# A nanobody against a Youngiibacter DUF2922 protein

The target was a DUF2922 domain-containing protein from Youngiibacter.

Target sequence: MNSLSMVFVNKAGRNSTVRIPKVRTDVTELEIQELMNLLITKNVLFEGDQELESIDSAVITRQETMAV

Starting nanobody, numbered sequentially along the chain: QVQLVESGGGLVQAGGSLRLACIASGRTFEINLTAWFRQAPGKEREFVAAILGILGITYYGESVKGRFTISRDNAKNTVYLQMNRLKPEDTAVYFCAAAKKFTRSYYLPERYDFWGQGTQVTVSS

Co-folded model of the target and the binder:
């Protein structure tokens, strides 16, 4: 299971993280960058000074469950 | 790193057209945002146009909207600025700039990581 954390800077100058709990294992850096571009340009998730201003970073976390 | 080289500047009569090119080399995969700025003598750099990401969302300064078109050829790592209906007020050095990270403040020069040396555009009346 892969989760994606996309970190932005909002209009207040604070980091704001949008997390997707389950993403494809083959998701690419370019696909993530384009999603982050869209989240900023569409501006549909937050209001006021919490609105997304810029891209900071993105992290994919891999978690595998082992059956024992 | 990234290097940017502008070309296509020159002298043109008012009402004419020019097409500028910005050729990127080096680690071009790092570029998310590419823009044109211009600077006339004695004035601050002015935002002209920008193109964002692979989908190519575009932004324009109010003084050039409807006359200028920004576009990109990814195969050539080249961004173009088509300038139509040129006015003497468009006379400036035009700079290509690129940023690794998108920001809503794309009109601010300090948000850009890489800059070209500029190309002169002169529009005679």
């Amino acid at each position: 299971m892969n989760s994606l954390s996309m970190v932005f800077v909002n209009k207040a100058g604070r980091n704001s993280t949008v997390r997707i709990p389950k993403v494809r294992t083959d998701v690419t850096e370019l696909e993530i960058q384009e999603l982050m571009n869209l989240l900023i340009t569409k501006n549909v998730l937050f209001e006021g000074d919490q609105e997304l201003e810029s891209i900071d970073s993105a992290v994919i976390t891999r978690q595998e469950t082992m059956a024992v | 790193q990234v290097q940017l080289v502008e070309s296509g500047g020159g002298l043109v009569q008012a009402g004419g057209s020019l097409r500028l090119a910005c050729i990127a080399s080096g680690r071009t995969f790092e570029i998310n945002l590419t823009a044109w700025f211009r600077q006339a003598p004695g004035k601050e750099r002015e935002f002209v146009a920008a193109i964002l990401g692979i989908l190519g969302i575009t932004y324009y300064g109010e003084s050039v909207k409807g006359r200028f078109t920004i576009s990109r050829d990814n195969a050539k790592n080249t961004v173009y600025l088509q300038m139509n209906r040129l006015k003497p007020e468009d006379t400036a050095v035009y700079f290509c700039a690129a940023a690794k990270k998108f920001t809503r403040s794309y009109y601010l020069p300090e948000r850009y990581d890489f800059w070209g040396q500029g190309t002169q555009v002169t529009v005679s009346s």

All structures and outcomes here are computed predictions, not laboratory measurements.

## CDR2 and CDR3 at the helical face and strand

The first design combined L55T and I57T in CDR2. The nanobody's L55 had made a backbone hydrogen bond to target E34, and its I57 had rested against target T41. Predicted affinity fell sharply. No reliable binding mode emerged, perhaps because the smaller, more polar threonines supported the loop poorly.

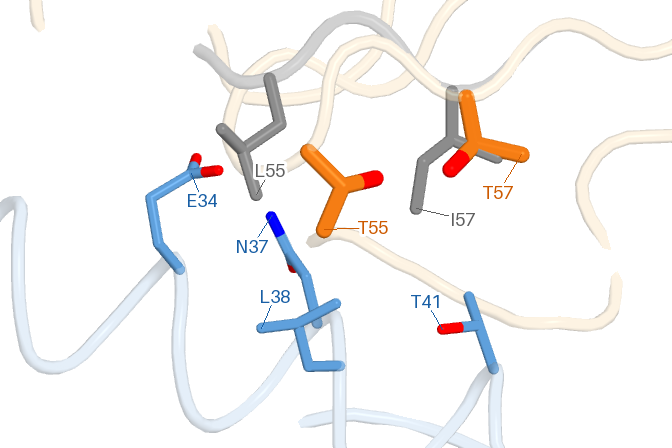
L55T and I57T overlaid on the earlier pose near target E34 and T41, with old side chains gray, new ones orange and target residues blue. Throughout, dashed lines are the polar contacts of just the one model drawn; the discussion ignores those that don't recur across predictions.

R104K and S105K came next, in CDR3. R104 had lain against target I40 and E53, hydrogen bonding to the backbone of both, close to the like charge of target K11. S105 had hydrogen bonded to the same E53. The modelled interaction got stronger, making this the best design so far. K104 kept the packing and the backbone pairing with target E53, while K105 formed a salt bridge to that glutamate. The nanobody's T103 lost its bond to it, but its I54 reached target L30. The new charge pair plausibly helped, though neither substitution was tried alone.

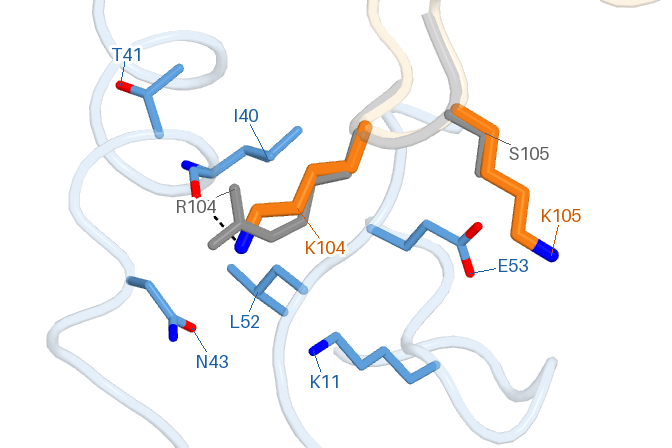
R104K and S105K with target K11, I40 and E53.

G53Q added a side chain to a CDR2 glycine that had only grazed target E34 and N37. The predicted effect was strongly negative. The nanobody no longer docked convincingly, suggesting that this spot lacked room or needed glycine's backbone freedom.

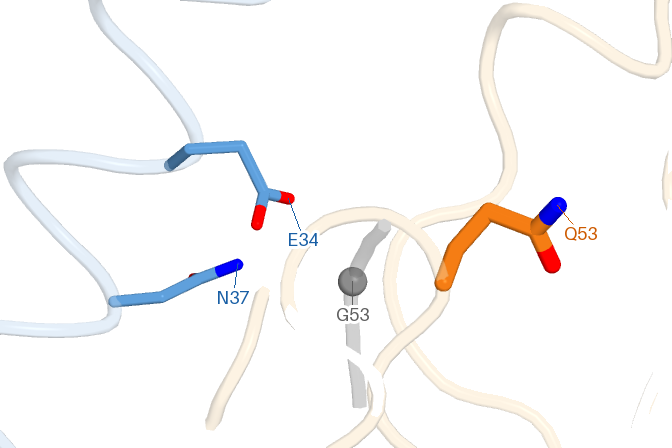
G53Q overlaid on the earlier pose beside target E34 and N37.

F29S was paired with L55K. In CDR1, F29 had made no persistent target contact, while L55 had bonded to target E34 through its backbone. Predicted affinity rose, and both substitutions were carried forward. The contacts did not explain the gain: S29 also stayed clear of the target, and K55 only brushed E34. A lysine near that acidic residue may have offered some general electrostatic attraction.

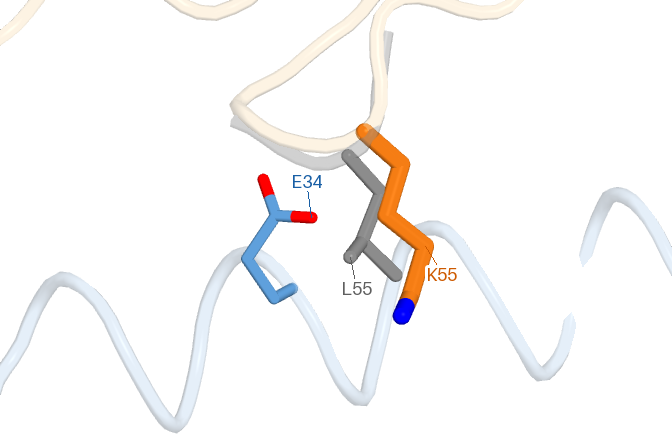
L55K beside target E34.

## CDR1 and CDR2 around target Q33, E34 and N37

I31T and N32S changed neighbouring CDR1 residues. I31 had skimmed target Q33, whereas N32 had leaned on it and hydrogen bonded to both Q33 and N37 of the target. Computed binding went down steeply. T31 made no lasting contact and S32 only faint ones, so serine was probably too short to replace the asparagine, although T31 may have contributed.

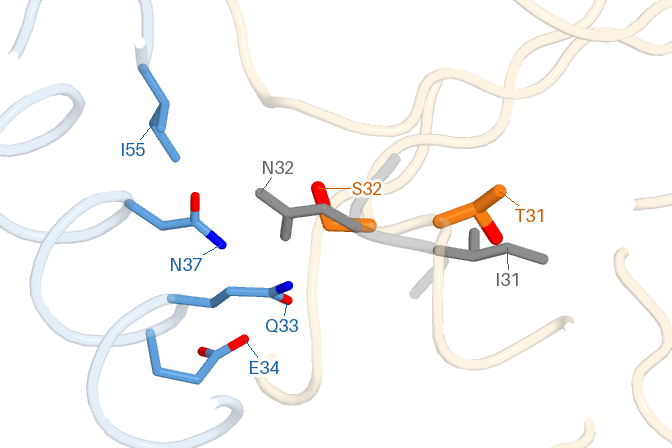
I31T and N32S near target Q33 and N37.

Another design joined G53D to K55R, at CDR2 positions that had lightly touched target E34 and, for the glycine, N37. The modelled interaction became much weaker. D53 found no steady partner, and R55 merely brushed target E34 and L38. The nanobody's I54 lost its contact with target L30 and its backbone bond to E34, and N32 lost its bond to target Q33. As with glutamine, a side chain at position 53 may have disturbed the loop, this time also bringing negative charge toward a glutamate.

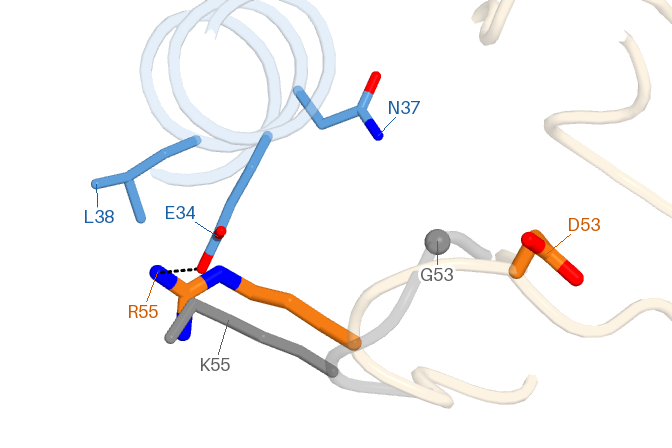
G53D and K55R near target E34, N37 and L38.

## Across the helical face and the strand

K55F was tried with K104R. The nanobody's K55 had been in marginal contact with target E34, and K104 had sat against target I40 and E53, pairing with the latter's backbone. Predicted affinity decreased greatly, and no dependable pose remained. Since arginine had been accommodated at 104 in the starting design, the bulky, uncharged F55 was the likelier cause, though this was not isolated.

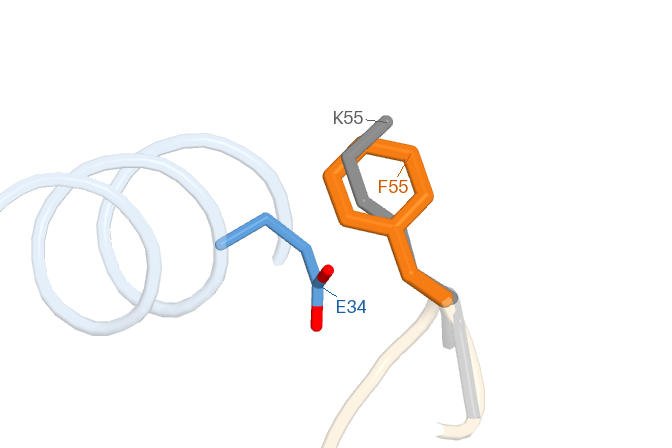
K55F overlaid on the earlier pose beside target E34.

F102L altered the CDR3 phenylalanine that lay across target N37, I40 and T41 while pairing with the backbone of target I55. Computed binding went far down. The complex could not be placed with confidence, which suggested that leucine could not stand in for the broad, flat ring.

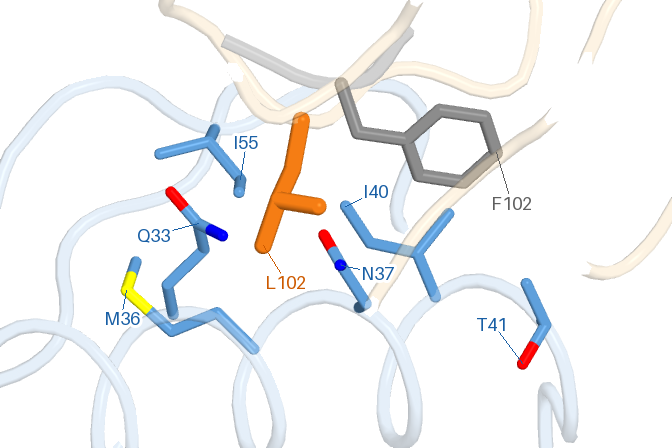
F102L overlaid on the earlier pose among target N37, I40, T41 and I55.

Y59Q and K105H followed. Y59 in CDR2 had just reached target T41, and K105 had rested on target E53 and formed a salt bridge with it. The predicted effect was large and negative, with no trustworthy pose. A mostly neutral histidine would be a poor partner for glutamate, but the loss of the tyrosine could also have mattered.

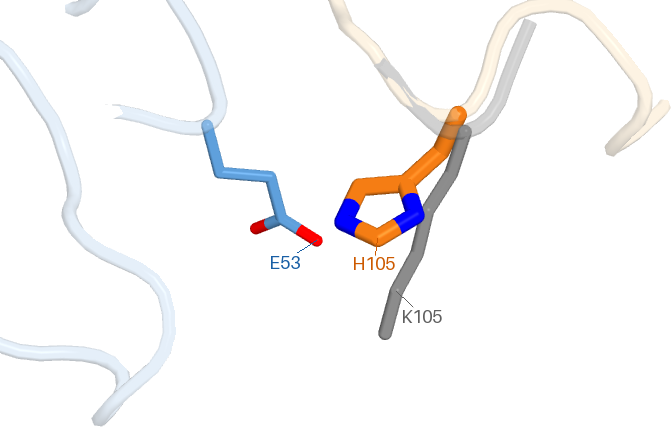
K105H overlaid on the earlier pose beside target E53.

## CDR1 and the CDR3 contact surface

I31R replaced the CDR1 isoleucine that had glanced off target Q33. Predicted affinity increased, and this became the best design so far. R31 itself held no steady contact, but its neighbours engaged: the nanobody's R27 formed a salt bridge with target E29, its S29 hydrogen bonded to the same glutamate, and T28 settled against target L30. Meanwhile N32 gave up its bond to target Q33, and K105 its salt bridge and packing with target E53. The benefit therefore seemed indirect, perhaps a repositioning of CDR1.

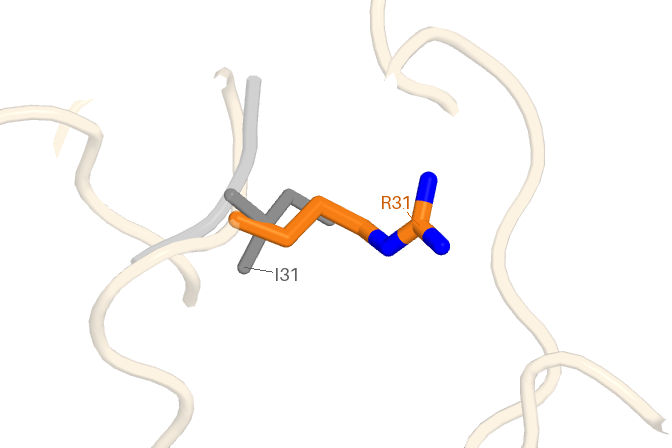
I31R, with no target residue close enough to be drawn.

On this background F102L was tried again, the ring now covering target I55 as well as N37, I40 and T41. Predicted affinity dropped steeply. Once more there was no credible docking, so the added CDR1 contacts apparently could not make up for the ring.

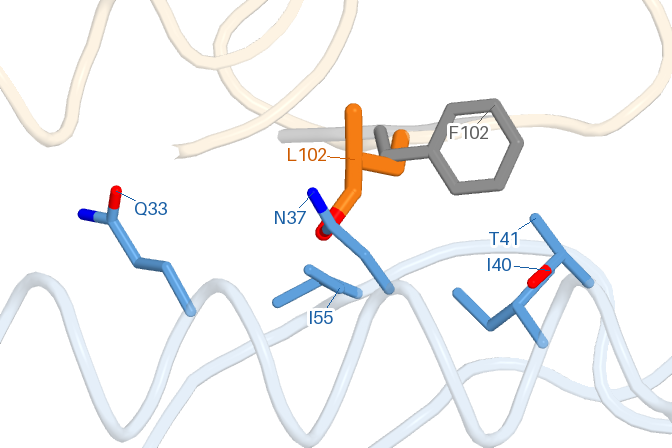
F102L among target N37, I40, T41 and I55.

F102V put a smaller, branched side chain at that same junction of target helix and strand. The modelled interaction got far weaker. V102 kept the backbone bond and side-chain contact with target I55 but no longer covered N37, I40 or T41, and a new bond from K104 to the backbone of target L52 did not compensate. Together with the leucine results, this implied that hydrophobicity was insufficient without the ring's size and shape.

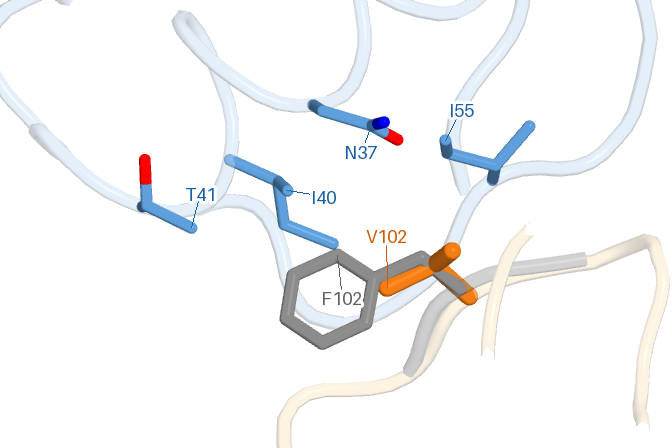
F102V with target N37, I40, T41 and I55.

## Target N37 and the margins of the site

N32Q lengthened the CDR1 asparagine, which had rested on target Q33 and hydrogen bonded to target N37. Computed binding went down markedly. Q32 still touched Q33 and now bonded to it instead of N37. The nanobody also lost the K55 backbone bond to target E34, the K100 salt bridge to target E29 and the F102 contact with target I55. One extra methylene seemed enough to misplace the amide and unsettle the surrounding loops.

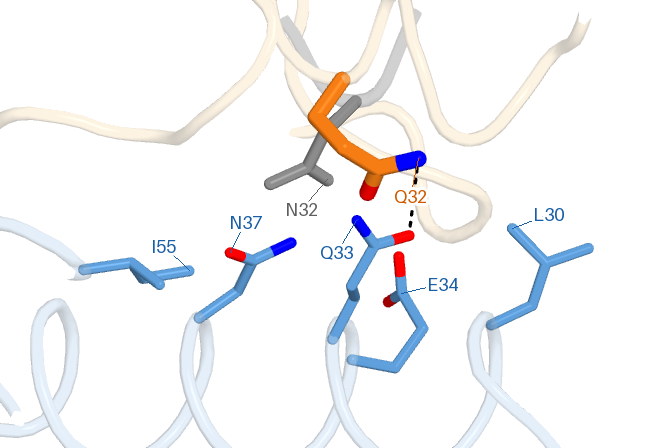
N32Q near target Q33, E34 and N37.

N32H and L52Y changed two nanobody residues that met target N37, N32 by a hydrogen bond and L52 by side-chain packing. The predicted effect was heavily negative. No well-defined complex formed; two rings may have crowded this spot, though their separate effects were unknown.

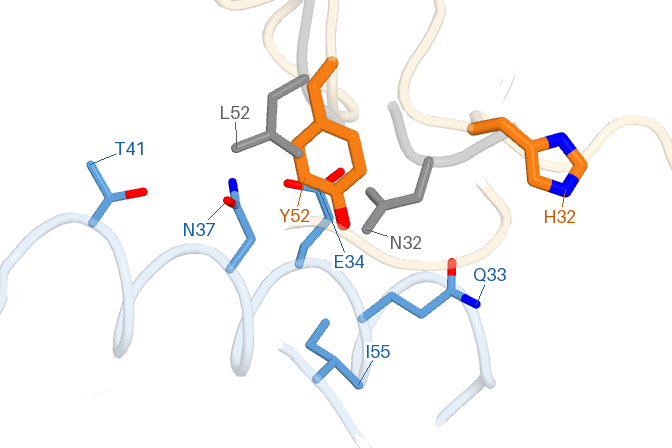
N32H and L52Y around target Q33, N37 and T41.

S29Y was combined with K105F. The nanobody's S29 had nestled against target E29, hydrogen bonding to it and, through its backbone, to target Q33. K105 by now only skimmed target E53. Predicted affinity fell a long way, leaving the pose uncertain. Tyrosine may have been too large for the serine's niche, and phenylalanine removed positive charge beside a glutamate; either could have been responsible.

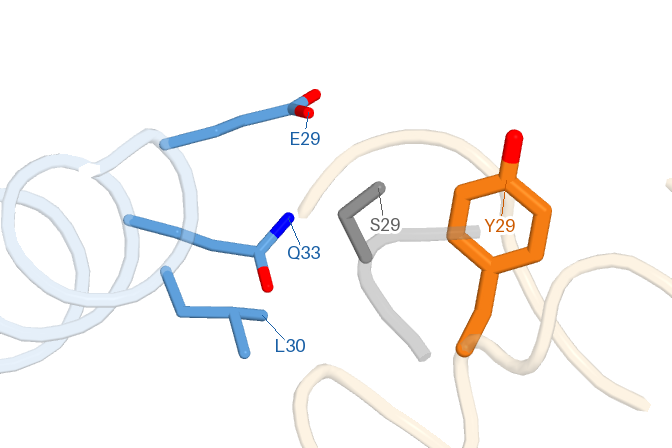
S29Y overlaid on the earlier pose near target E29, L30 and Q33.

I57L came with R111S. I57 in CDR2 had rested on target T41, and R111 in CDR3 had formed a salt bridge with target E53. Computed binding was essentially unchanged, and neither substitution was kept. L57 preserved the T41 contact, while S111 left the interface. The nanobody's T103 exchanged its bond to target E53 for contact with target S54, and K105 moved back against E53, which may have offset the lost salt bridge.

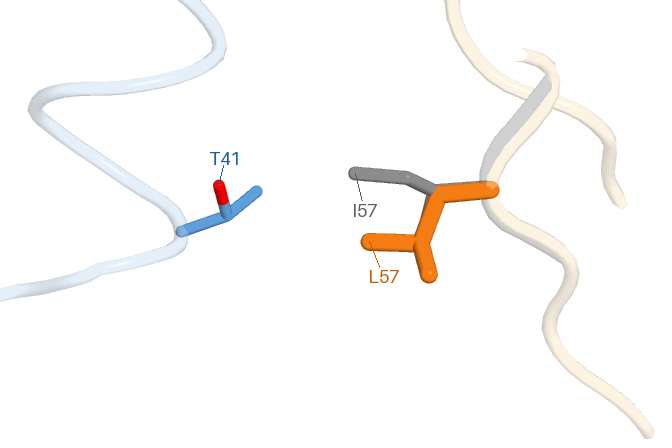
I57L beside target T41.

## What the predictions favor on this target

The overall best design carried F29S, I31R, L55K, R104K and S105K. Its modelled interaction was much stronger than that of the starting nanobody, and its interface was predicted with confidence.

Final sequence: QVQLVESGGGLVQAGGSLRLACIASGRTSERNLTAWFRQAPGKEREFVAAILGIKGITYYGESVKGRFTISRDNAKNTVYLQMNRLKPEDTAVYFCAAAKKFTKKYYLPERYDFWGQGTQVTVSS

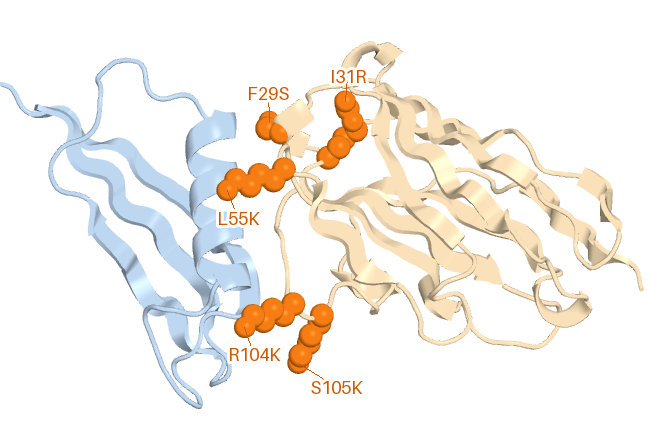
The final complex, with the target pale blue, the nanobody pale orange and side chains that differ from the start as orange spheres.

The predictions favored a CDR3 whose backbone paired with the target's strand at E53 and I55, with a phenylalanine at nanobody position 102 spanning target N37, I40, T41 and I55. On the helical face they favored asparagine at 32 to bond with target N37, glycine at 53, and aliphatic side chains at nanobody positions 52, 54 and 57 against target N37, L30 and T41 respectively.

Around that core, the favored design offered basic and small polar residues to the target's glutamates: R27, S29 and K100 met E29, while T103 and R111 met E53. Arginine at 31 helped without a steady contact of its own. Lysines at 55, 104 and 105 were favored only as parts of paired substitutions, and no individual salt bridge was shown to be essential.

The clearest things to avoid, by these predictions, were shrinking F102, lengthening N32 and giving G53 a side chain. With less certainty, since they came in pairs, the predictions also argued against other replacements of N32, new aromatic residues at nanobody positions 29, 52, 55 and 105, and threonines at 55 and 57.